The target was dihydropteroate synthase from Gammaproteobacteria, an enzyme of bacterial folate synthesis. The site was a mostly helical surface bordered by loops, where hydrophobic side chains lay among charged ones, and the binder was an antibody Fv. The structures and binding effects that follow may be plausible, but all were computed and none was measured.

The target sequence, possibly just one domain of the enzyme: MQLISLPKQILQCGQLQLDLSQPHVMGILNVTPESFSDGGKHNQLDQAVDHALSMIEQGATIIDIGGESTRPGASEVAVEEEVRRVVPVVEALSHHNIILSIDTSQPEVIRAAKAAGAHIWND

The starting antibody: VH: DVQLVESGGGLVQPGGSRKLSCAASGFTFSDYDMHWVRQAPEKGLEWVAYISSMSRIIYYADTVKGRFTISRDNPKNTLFLQMTSLRSEDTAMYYCARSKPPWDLDPGDMDVWGAGTTVTVSS VL: DIQLTQSPASLAVSLGQRVTISCRASESLTLAFLKLLQWYQQKPGQPPKLLIYAVDNLESGVPARFSGSGSGTDFSLNIHPVEEDDIAMYFCQQNRFFTATFGGGTKLEIK

Predicted structure:
Amino acid sequence: MQLISLPKQILQCGQLQLDLSQPHVMGILNVTPESFSDGGKHNQLDQAVDHALSMIEQGATIIDIGGESTRPGASEVAVEEEVRRVVPVVEALSHHNIILSIDTSQPEVIRAAKAAGAHIWND
Amino acid sequence: DVQLVESGGGLVQPGGSRKLSCAASGFTFSDYDMHWVRQAPEKGLEWVAYISSMSRIIYYADTVKGRFTISRDNPKNTLFLQMTSLRSEDTAMYYCARSKPPWDLDPGDMDVWGAGTTVTVSS
Amino acid sequence: DIQLTQSPASLAVSLGQRVTISCRASESLTLAFLKLLQWYQQKPGQPPKLLIYAVDNLESGVPARFSGSGSGTDFSLNIHPVEEDDIAMYFCQQNRFFTATFGGGTKLEIK
Repeated sequence: MQLISLPKQILQCGQLQLDLSQPHVMGILNVTPESFSDGGKHNQLDQAVDHALSMIEQGATIIDIGGESTRPGASEVAVEEEVRRVVPVVEALSHHNIILSIDTSQPEVIRAAKAAGAHIWND
Repeated sequence: DVQLVESGGGLVQPGGSRKLSCAASGFTFSDYDMHWVRQAPEKGLEWVAYISSMSRIIYYADTVKGRFTISRDNPKNTLFLQMTSLRSEDTAMYYCARSKPPWDLDPGDMDVWGAGTTVTVSS
Repeated sequence: DIQLTQSPASLAVSLGQRVTISCRASESLTLAFLKLLQWYQQKPGQPPKLLIYAVDNLESGVPARFSGSGSGTDFSLNIHPVEEDDIAMYFCQQNRFFTATFGGGTKLEIK
């Protein structure tokens, strides 16, 4: 009797592999200014990184990082702020065994985040 | 007055250890990231280590990885560099410098430096 | 690691002339709208002093005769007119958020 094997679906994420035939836990990390009590300044980058590491310890295999402001009037300043907030978090997490997904509508943000070690564009 | 003052330098034998301190005053120390930068006699500047404002993010130059440890004591407004396994090429003036965190409006510049402390590694 | 190559290594100019110091990076230092390059001045016996941040912004208290420019991998510090107080070493520095790399330095002398 031969068992019929199901095809694996592997998504290559840099040197990591995401086996789509298995359940995964995605941790949501929101790094917009409105996500923090002091508007996301001073010490808040450390808190964001610590939160992501906590989610990894709790079993997340993907961290989804979102920095897009919900404030009215998208502009070059808004995109620059989004890059400034997202990219350092990606770089700080890039040395961990975790898949990094970026939740953005902005091509400039994903381009910069990919250079820092991000894997998935979550548009 | 915003000020950084290094101390703890001196003569040390190869393979020895030395701990440098950097005392900060005139600003809120816990709002800033910190660096160590060194300069060998008649040479250029070499970045050594970085520590984020709450110590969650730490990086070292490849030349010192595994031998040097950066740390900070925010209640005491003090930055440290623990050096071990010292080599003759570690002979330099050691500066501490502050920088604004990446999420600040004007991040990444080392806008205040100490006067430095000299470490001499002599066989 | 991102490597920075400065040129020239040294130069001597007359007072009032223009100086251009080049810095070339092994990787782009303009990520989207981020500008990840600074310039520092170091006078003899002193620690470095920040002159220009984010490629082209003068630090508070820096004279307007200093300016910065560039994008991608190629950057310049310009001094015009050169004054005697400008005798120093000049360093470019990249800051990929956490780590830093300095150029090899340029020595400016007045002839």

Numbering runs sequentially along each chain. I will mark antibody residues as heavy or light, and all others belong to the target.

At the start, heavy Trp103 in CDR-H3 nestled among target residues including Val31, Phe36, Leu45 and Val89. CDR-H2 made hydrogen bonds to Asp46, while the light chain lay along the helix carrying Val83 and Pro88.

## Mutant 1: heavy Asp31Pro

We begin in CDR-H1, where heavy Asp31 rested against the target's His42. What heavy Asp31Pro did to predicted binding, relative to the starting design, was reduce it sharply.

The mutant could not be placed reliably on the target, so I have no new contacts to describe. Proline restricts the backbone and lacks an amide hydrogen, which may have distorted the loop.

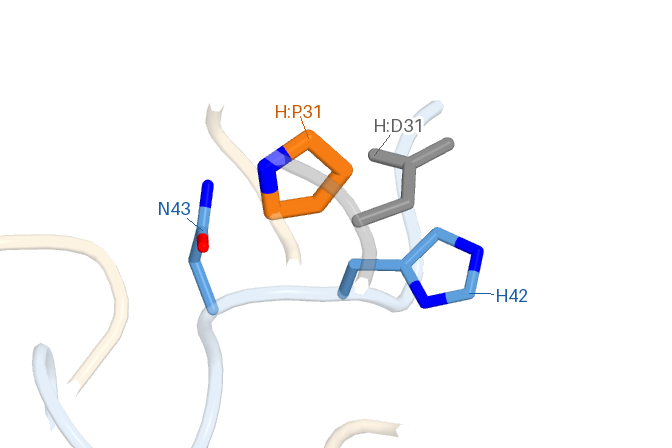
Heavy Asp31Pro, with the old side chain in gray, the new one in orange, and target His42 and Asn43 in blue. Throughout, dashed lines are the polar contacts of just the one model drawn; the text counts only contacts that most of the models share.

## Mutant 2: heavy Tyr59Leu + light Phe33Leu

Here two aromatic residues became leucine. Heavy Tyr59 in CDR-H2 had hydrogen-bonded to the backbone of Glu91 and leaned on His95, while light Phe33 in CDR-L1 had touched Glu76, Val79 and Glu80. The pair was predicted to strongly disfavor binding.

No dependable arrangement of the complex emerged. Leucine offers neither a flat ring nor a hydroxyl, so either replacement could have been costly.

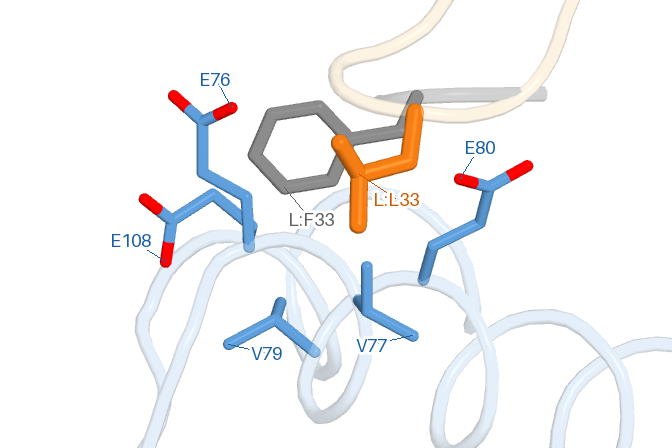
Light Phe33Leu, overlaid on the earlier design's pose, near target Glu76, Val79 and Glu80.

## Mutant 3: heavy Ser53Phe

Heavy Ser53 in CDR-H2 only grazed Asn43 and Asp46. When phenylalanine at this position was compared with the running best, still the starting design, the computed outcome was strongly negative for binding.

The bound position became uncertain. My inference is that a bulky ring did not fit where the loop approached Asp46.

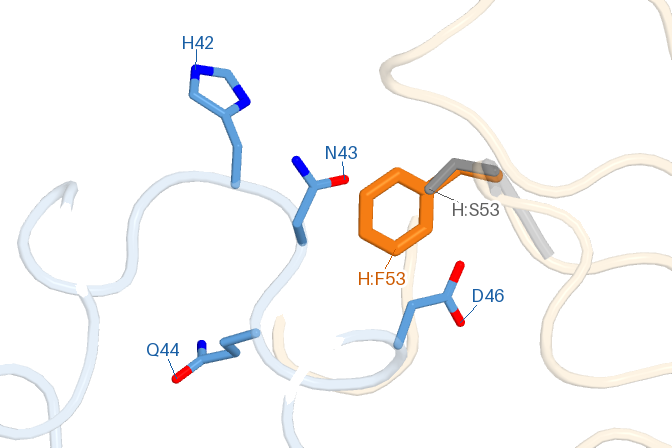
Heavy Ser53Phe beside target His42, Asn43, Gln44 and Asp46.

## Mutant 4: heavy Ile57Arg + light Leu31Ile

Heavy Ile57 in CDR-H2 sat on a hydrophobic patch of Leu45, Val49 and Ala92, and light Leu31 in CDR-L1 met Ala112. With these two replacements, the modelled complex seemed far more loosely bound.

There were no trustworthy contacts to inspect. Putting a charge on a nonpolar patch is the natural suspect, although the milder light-chain replacement was never tested alone.

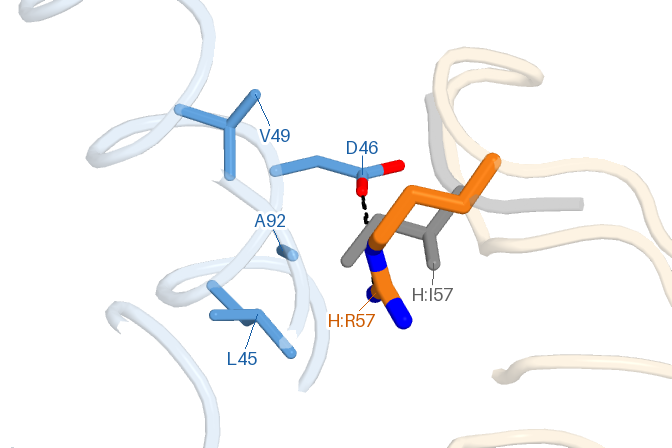
Heavy Ile57Arg with target Leu45, Asp46, Val49 and Ala92.

## Mutant 5: heavy Asp104Glu + light Leu31Arg

Heavy Asp104 in CDR-H3 brushed His42 and Arg84, and light Leu31, as we saw, lay against Ala112. What this mutant did to predicted binding was reduce it.

Heavy Glu104 only skimmed Arg84, and light Arg31 left Ala112 for a faint contact with Ala115. Elsewhere, the backbone of heavy Ser55 lost its hydrogen bond to Asp46, and heavy Ile57 came off Ala92. The longer side chains apparently gained nothing to offset those losses.

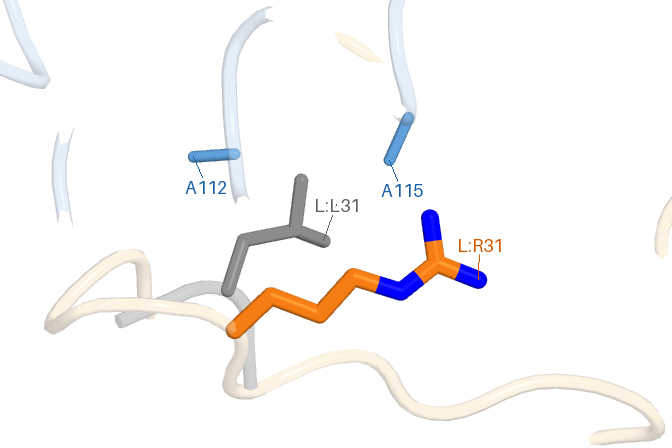
Light Leu31Arg near target Ala112 and Ala115.

## Mutant 6: heavy Tyr59Asn + light Phe98Met

These positions shared a patch of the target. Heavy Tyr59 engaged Glu91 and His95, while light Phe98 in CDR-L3 covered Leu45, Pro88, Glu91 and Ala92. Together, the replacements were predicted to disfavor binding by a wide margin.

Heavy Asn59 hardly reached His95, and light Met98 kept only Ala92. Neighbors adjusted, with heavy Trp103 reaching Pro88 and the backbone of light Phe97 bonding to Glu91, but this probably could not make up for losing both rings.

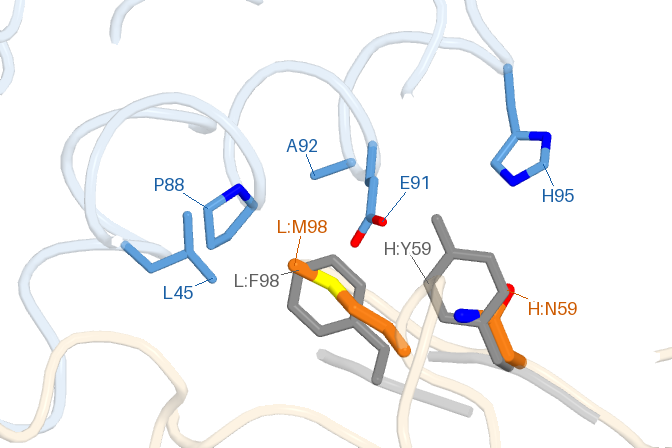
Heavy Tyr59Asn + light Phe98Met with target Leu45, Pro88, Glu91, Ala92 and His95.

## Mutant 7: heavy Ser53Asn + light Phe98Tyr

Both side chains grew a little here, heavy Ser53 at the edge of Asn43 and Asp46, and light Phe98 on the patch around Pro88. Against the running best, the computed outcome was strongly negative.

The antibody found no convincing placement. Asparagine may have crowded CDR-H2, or the added hydroxyl may have suited the largely nonpolar patch poorly. This pair could not separate the two ideas.

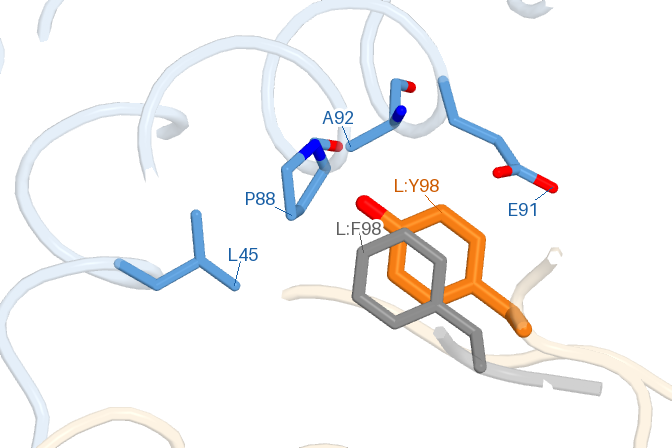
Light Phe98Tyr, superimposed on the earlier design's pose, with target Leu45, Pro88, Glu91 and Ala92.

## Mutant 8: heavy Ser53Lys

This replacement put a positive charge where heavy Ser53 had lightly touched Asn43 and the acidic Asp46. With heavy Ser53Lys, the modelled complex seemed much more loosely bound.

You might have expected a salt bridge, but no reliable structure emerged to show one. Aromatic, polar and charged replacements here had now all accompanied large losses, which suggests that size was the problem.

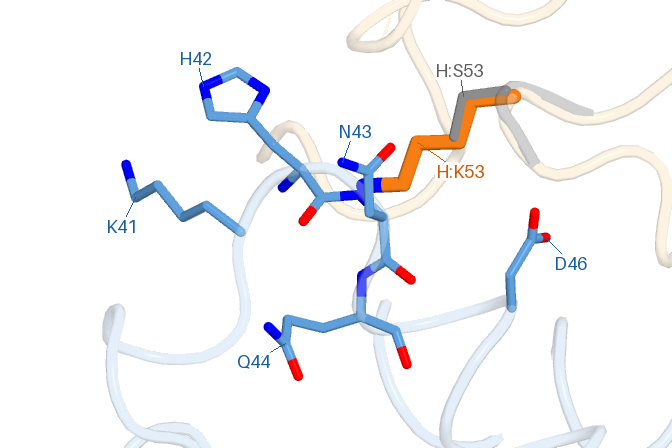
Heavy Ser53Lys, placed on the earlier design's pose, near target Lys41, His42, Asn43 and Asp46.

## Mutant 9: heavy Pro102Gly + heavy Leu105Arg

In CDR-H3, heavy Pro102 rested on Leu45 and Pro88, and heavy Leu105 just reached Lys41. What this mutant did to predicted binding was essentially nothing, so the starting design remained the running best.

Heavy Gly102 made no lasting contact, heavy Arg105 grazed Arg84, and heavy Trp103 lost its contact with Val89 and its hydrogen bond to Arg85. In return, heavy Asp106 formed a salt bridge with Arg84, and CDR-L1 gained packing on Val87 and Ala115. The gains and losses seem to have cancelled.

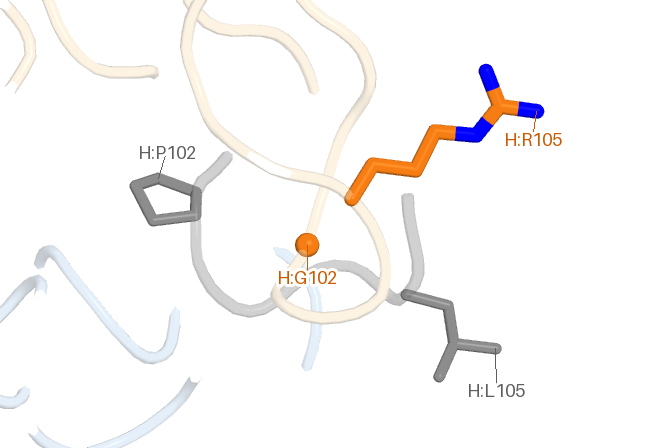
Heavy Pro102Gly + heavy Leu105Arg, with the old binder overlaid on the new pose and no target residue near enough to draw.

## Mutant 10: heavy Pro101Ser

Heavy Pro101, also in CDR-H3, had no consistent contact with the target. Serine at this position was predicted to favor binding, and the mutant became the running best.

The serine itself only brushed His42 and Leu45, but heavy Trp103 now also packed against Ala48. Removing proline's constraint may have let the loop seat its tryptophan better. Notice that a residue could matter while scarcely touching the target.

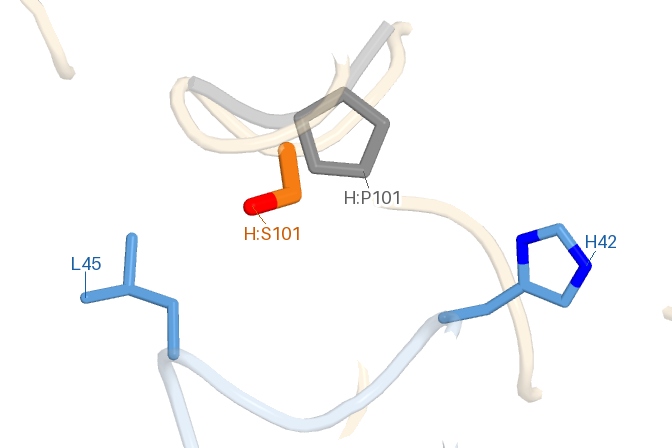
Heavy Pro101Ser near target His42 and Leu45.

## Mutant 11: heavy Arg56Ser + heavy Leu105Pro

In the design now carrying heavy Ser101, heavy Arg56 in CDR-H2 lay against Asp46 and made a salt bridge with Asp50, while heavy Leu105 skimmed Arg84. With both replaced, the modelled complex seemed more tightly bound, and both were carried forward in the running best.

Heavy Ser56 hydrogen-bonded to both aspartates through its side chain, and to Asp46 through its backbone too. Heavy Ser53 also gained a bond to Asp46, while heavy Pro105 still only skimmed Arg84. This close network plausibly outweighed the lost salt bridge and a new like-charge approach between heavy Asp33 and target Asp46. The proline may also have helped by stiffening CDR-H3, so the credit belongs to the pair.

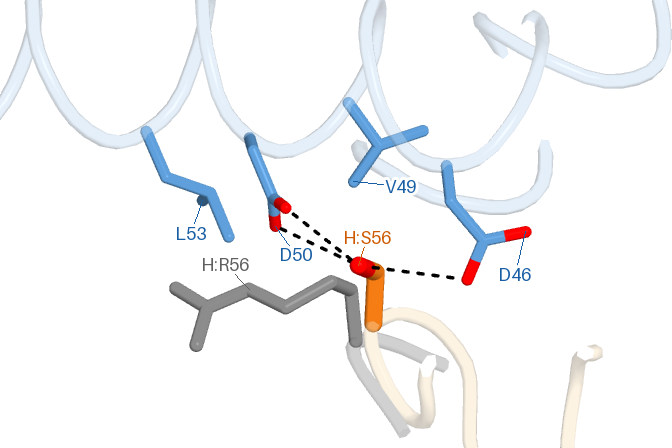
Heavy Arg56Ser with target Asp46, Val49, Asp50 and Leu53.

## Mutant 12: heavy Asp31Ser + heavy Tyr59Leu

In the new running best, heavy Asp31 still touched His42, and heavy Tyr59 hydrogen-bonded to both His95 and the backbone of Glu91. Against that design, the computed outcome for this pair was negative.

Heavy Ser31 kept His42, and heavy Leu59 still met His95 but made neither hydrogen bond. The backbone of heavy Ser56 aside, I would look to lost polar contacts for the cause, since heavy Ser30 also let go of Asn43; a new bond from heavy Ser56 to the Asp46 backbone apparently did not compensate.

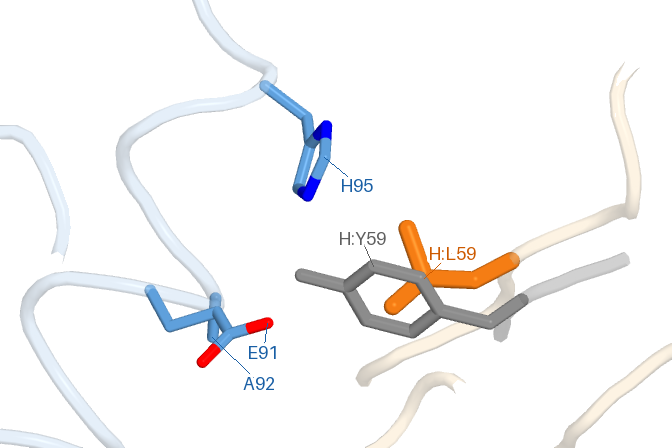
Heavy Tyr59Leu beside target Glu91, Ala92 and His95.

## Mutant 13: heavy Tyr59Trp

Next, a larger ring took the place of heavy Tyr59, the partner of Glu91 and His95. What heavy Tyr59Trp did to predicted binding was next to nothing, and tyrosine stayed.

Tryptophan lay against both target residues without the hydrogen bonds. Its broad aromatic face apparently served about as well.

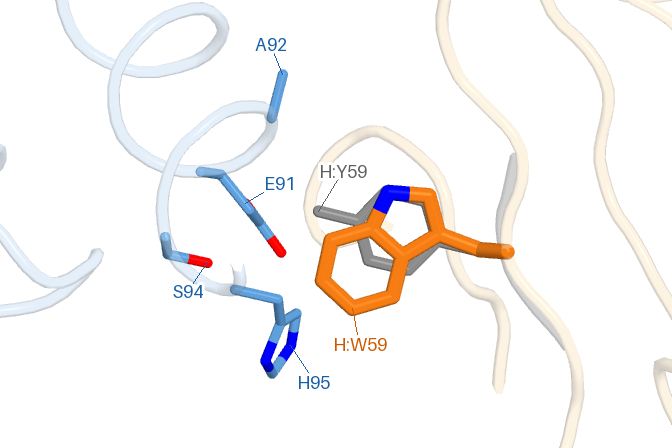
Heavy Tyr59Trp with target Glu91, Ala92, Ser94 and His95.

## Mutant 14: heavy Ser101Ala + light Leu34Phe

Heavy Ser101 lightly touched His42 and Leu45, and light Leu34 in CDR-L1 sat against Glu80, Val83 and Arg84. These replacements were predicted to disfavor binding.

Light Phe34 gave up Glu80 and spread onto Val87 and Pro88, while heavy Ala101 grazed only His42. Hydrogen bonds disappeared from heavy Ser30 and heavy Ser53 to Asn43, and from the heavy Trp103 backbone to Arg84. Either replacement may have shifted the antibody, buying hydrophobic contact at the expense of polar bonds elsewhere.

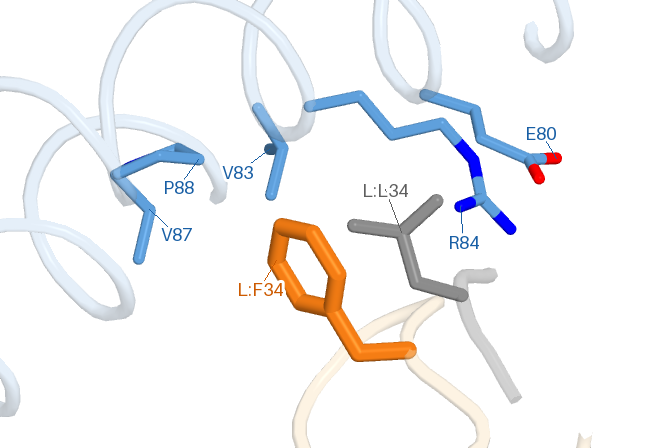
Light Leu34Phe with target Glu80, Val83, Arg84, Val87 and Pro88.

## Mutant 15: heavy Tyr59Phe

This replacement removed only the hydroxyl through which heavy Tyr59 bonded to Glu91 and His95. Compared with the running best, the computed outcome was flat, and the replacement was not kept.

Phenylalanine rested on Ala92 and His95. Taken with the tryptophan result, this suggests that the ring mattered more than its hydrogen bonds.

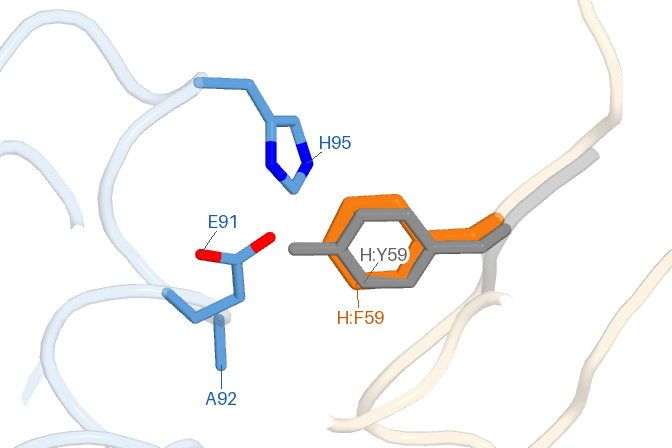
Heavy Tyr59Phe near target Glu91, Ala92 and His95.

## Mutant 16: heavy Asp31His + light Phe98Asn

Heavy Asp31 contacted His42, and light Phe98 still covered Leu45, Pro88, Glu91 and Ala92. With this pair, the modelled complex seemed about as tightly bound, leaving the running best unchanged.

Heavy His31 stayed on His42, while light Asn98 left the old patch to hydrogen-bond with His95. Light Phe97 lost Pro88 but gained Ala115 and a backbone bond to Glu91, and heavy Tyr59 switched from the backbone of Glu91 to that of Ala92. These new contacts may have paid for the missing ring.

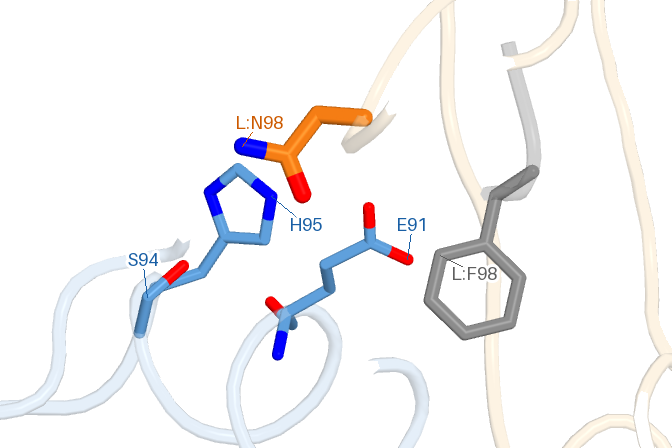
Light Phe98Asn, with the old binder superimposed on the new pose, near target Glu91, Ser94 and His95.

## Mutant 17: heavy Tyr59Asn + heavy Asp104Ser

Heavy Tyr59 held Glu91 and His95, whereas heavy Asp104 made only glancing contact with His42 and Arg84. What this mutant did to predicted binding was weaken it.

Heavy Asn59 had no stable contact, and heavy Ser104 just reached Arg84. Although CDR-L1 gained some packing, heavy Ile57 lost Leu45 and heavy Ser30 lost its bond to Asn43. Losing the ring at heavy 59 is the likelier cause, though it was not isolated.

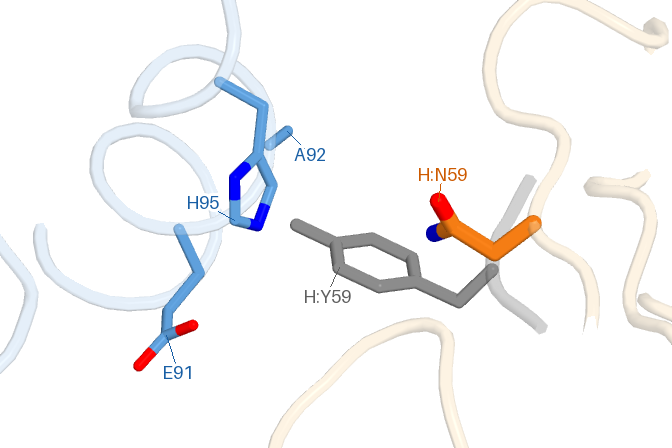
Heavy Tyr59Asn with target Glu91, Ala92 and His95.

## What the predictions favored

The overall best was mutant 11, which carried heavy Arg56Ser + heavy Pro101Ser + heavy Leu105Pro. It was predicted to bind far better than the start, and its interface was modelled with confidence.

Its sequence: VH: DVQLVESGGGLVQPGGSRKLSCAASGFTFSDYDMHWVRQAPEKGLEWVAYISSMSSIIYYADTVKGRFTISRDNPKNTLFLQMTSLRSEDTAMYYCARSKSPWDPDPGDMDVWGAGTTVTVSS VL: DIQLTQSPASLAVSLGQRVTISCRASESLTLAFLKLLQWYQQKPGQPPKLLIYAVDNLESGVPARFSGSGSGTDFSLNIHPVEEDDIAMYFCQQNRFFTATFGGGTKLEIK

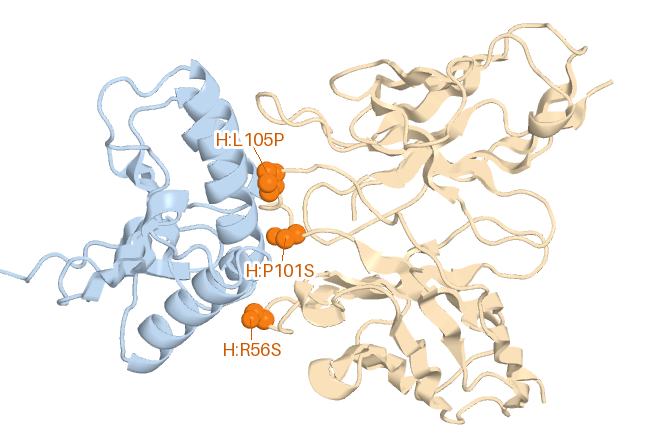
The whole final complex, with the target in pale blue, the binder in pale orange, and the side chains that differ from the start as orange spheres.

So what did this target want? The predictions favored small polar residues in CDR-H2, with serines at heavy 52, 53, 55 and 56 gathering side-chain and backbone hydrogen bonds around Asp46. Beside them, heavy Ile57 covered a hydrophobic patch, and heavy 59 did best with an aromatic ring against His95.

Heavy Trp103 appeared to be the central anchor, although it was never replaced, and serine was preferred to proline at nearby heavy 101. Light Phe33, light Leu34, light Phe97 and light Phe98 supplied nonpolar packing along the helix from Val79 to Ala92, though one pair tolerated asparagine at light 98.

The predictions argued most clearly against proline at heavy 31 and larger side chains at heavy 53. On the weaker evidence of paired replacements, they also discouraged arginine at heavy 57, a nonaromatic residue at heavy 59, and reshaping the hydrophobic residues of CDR-L1.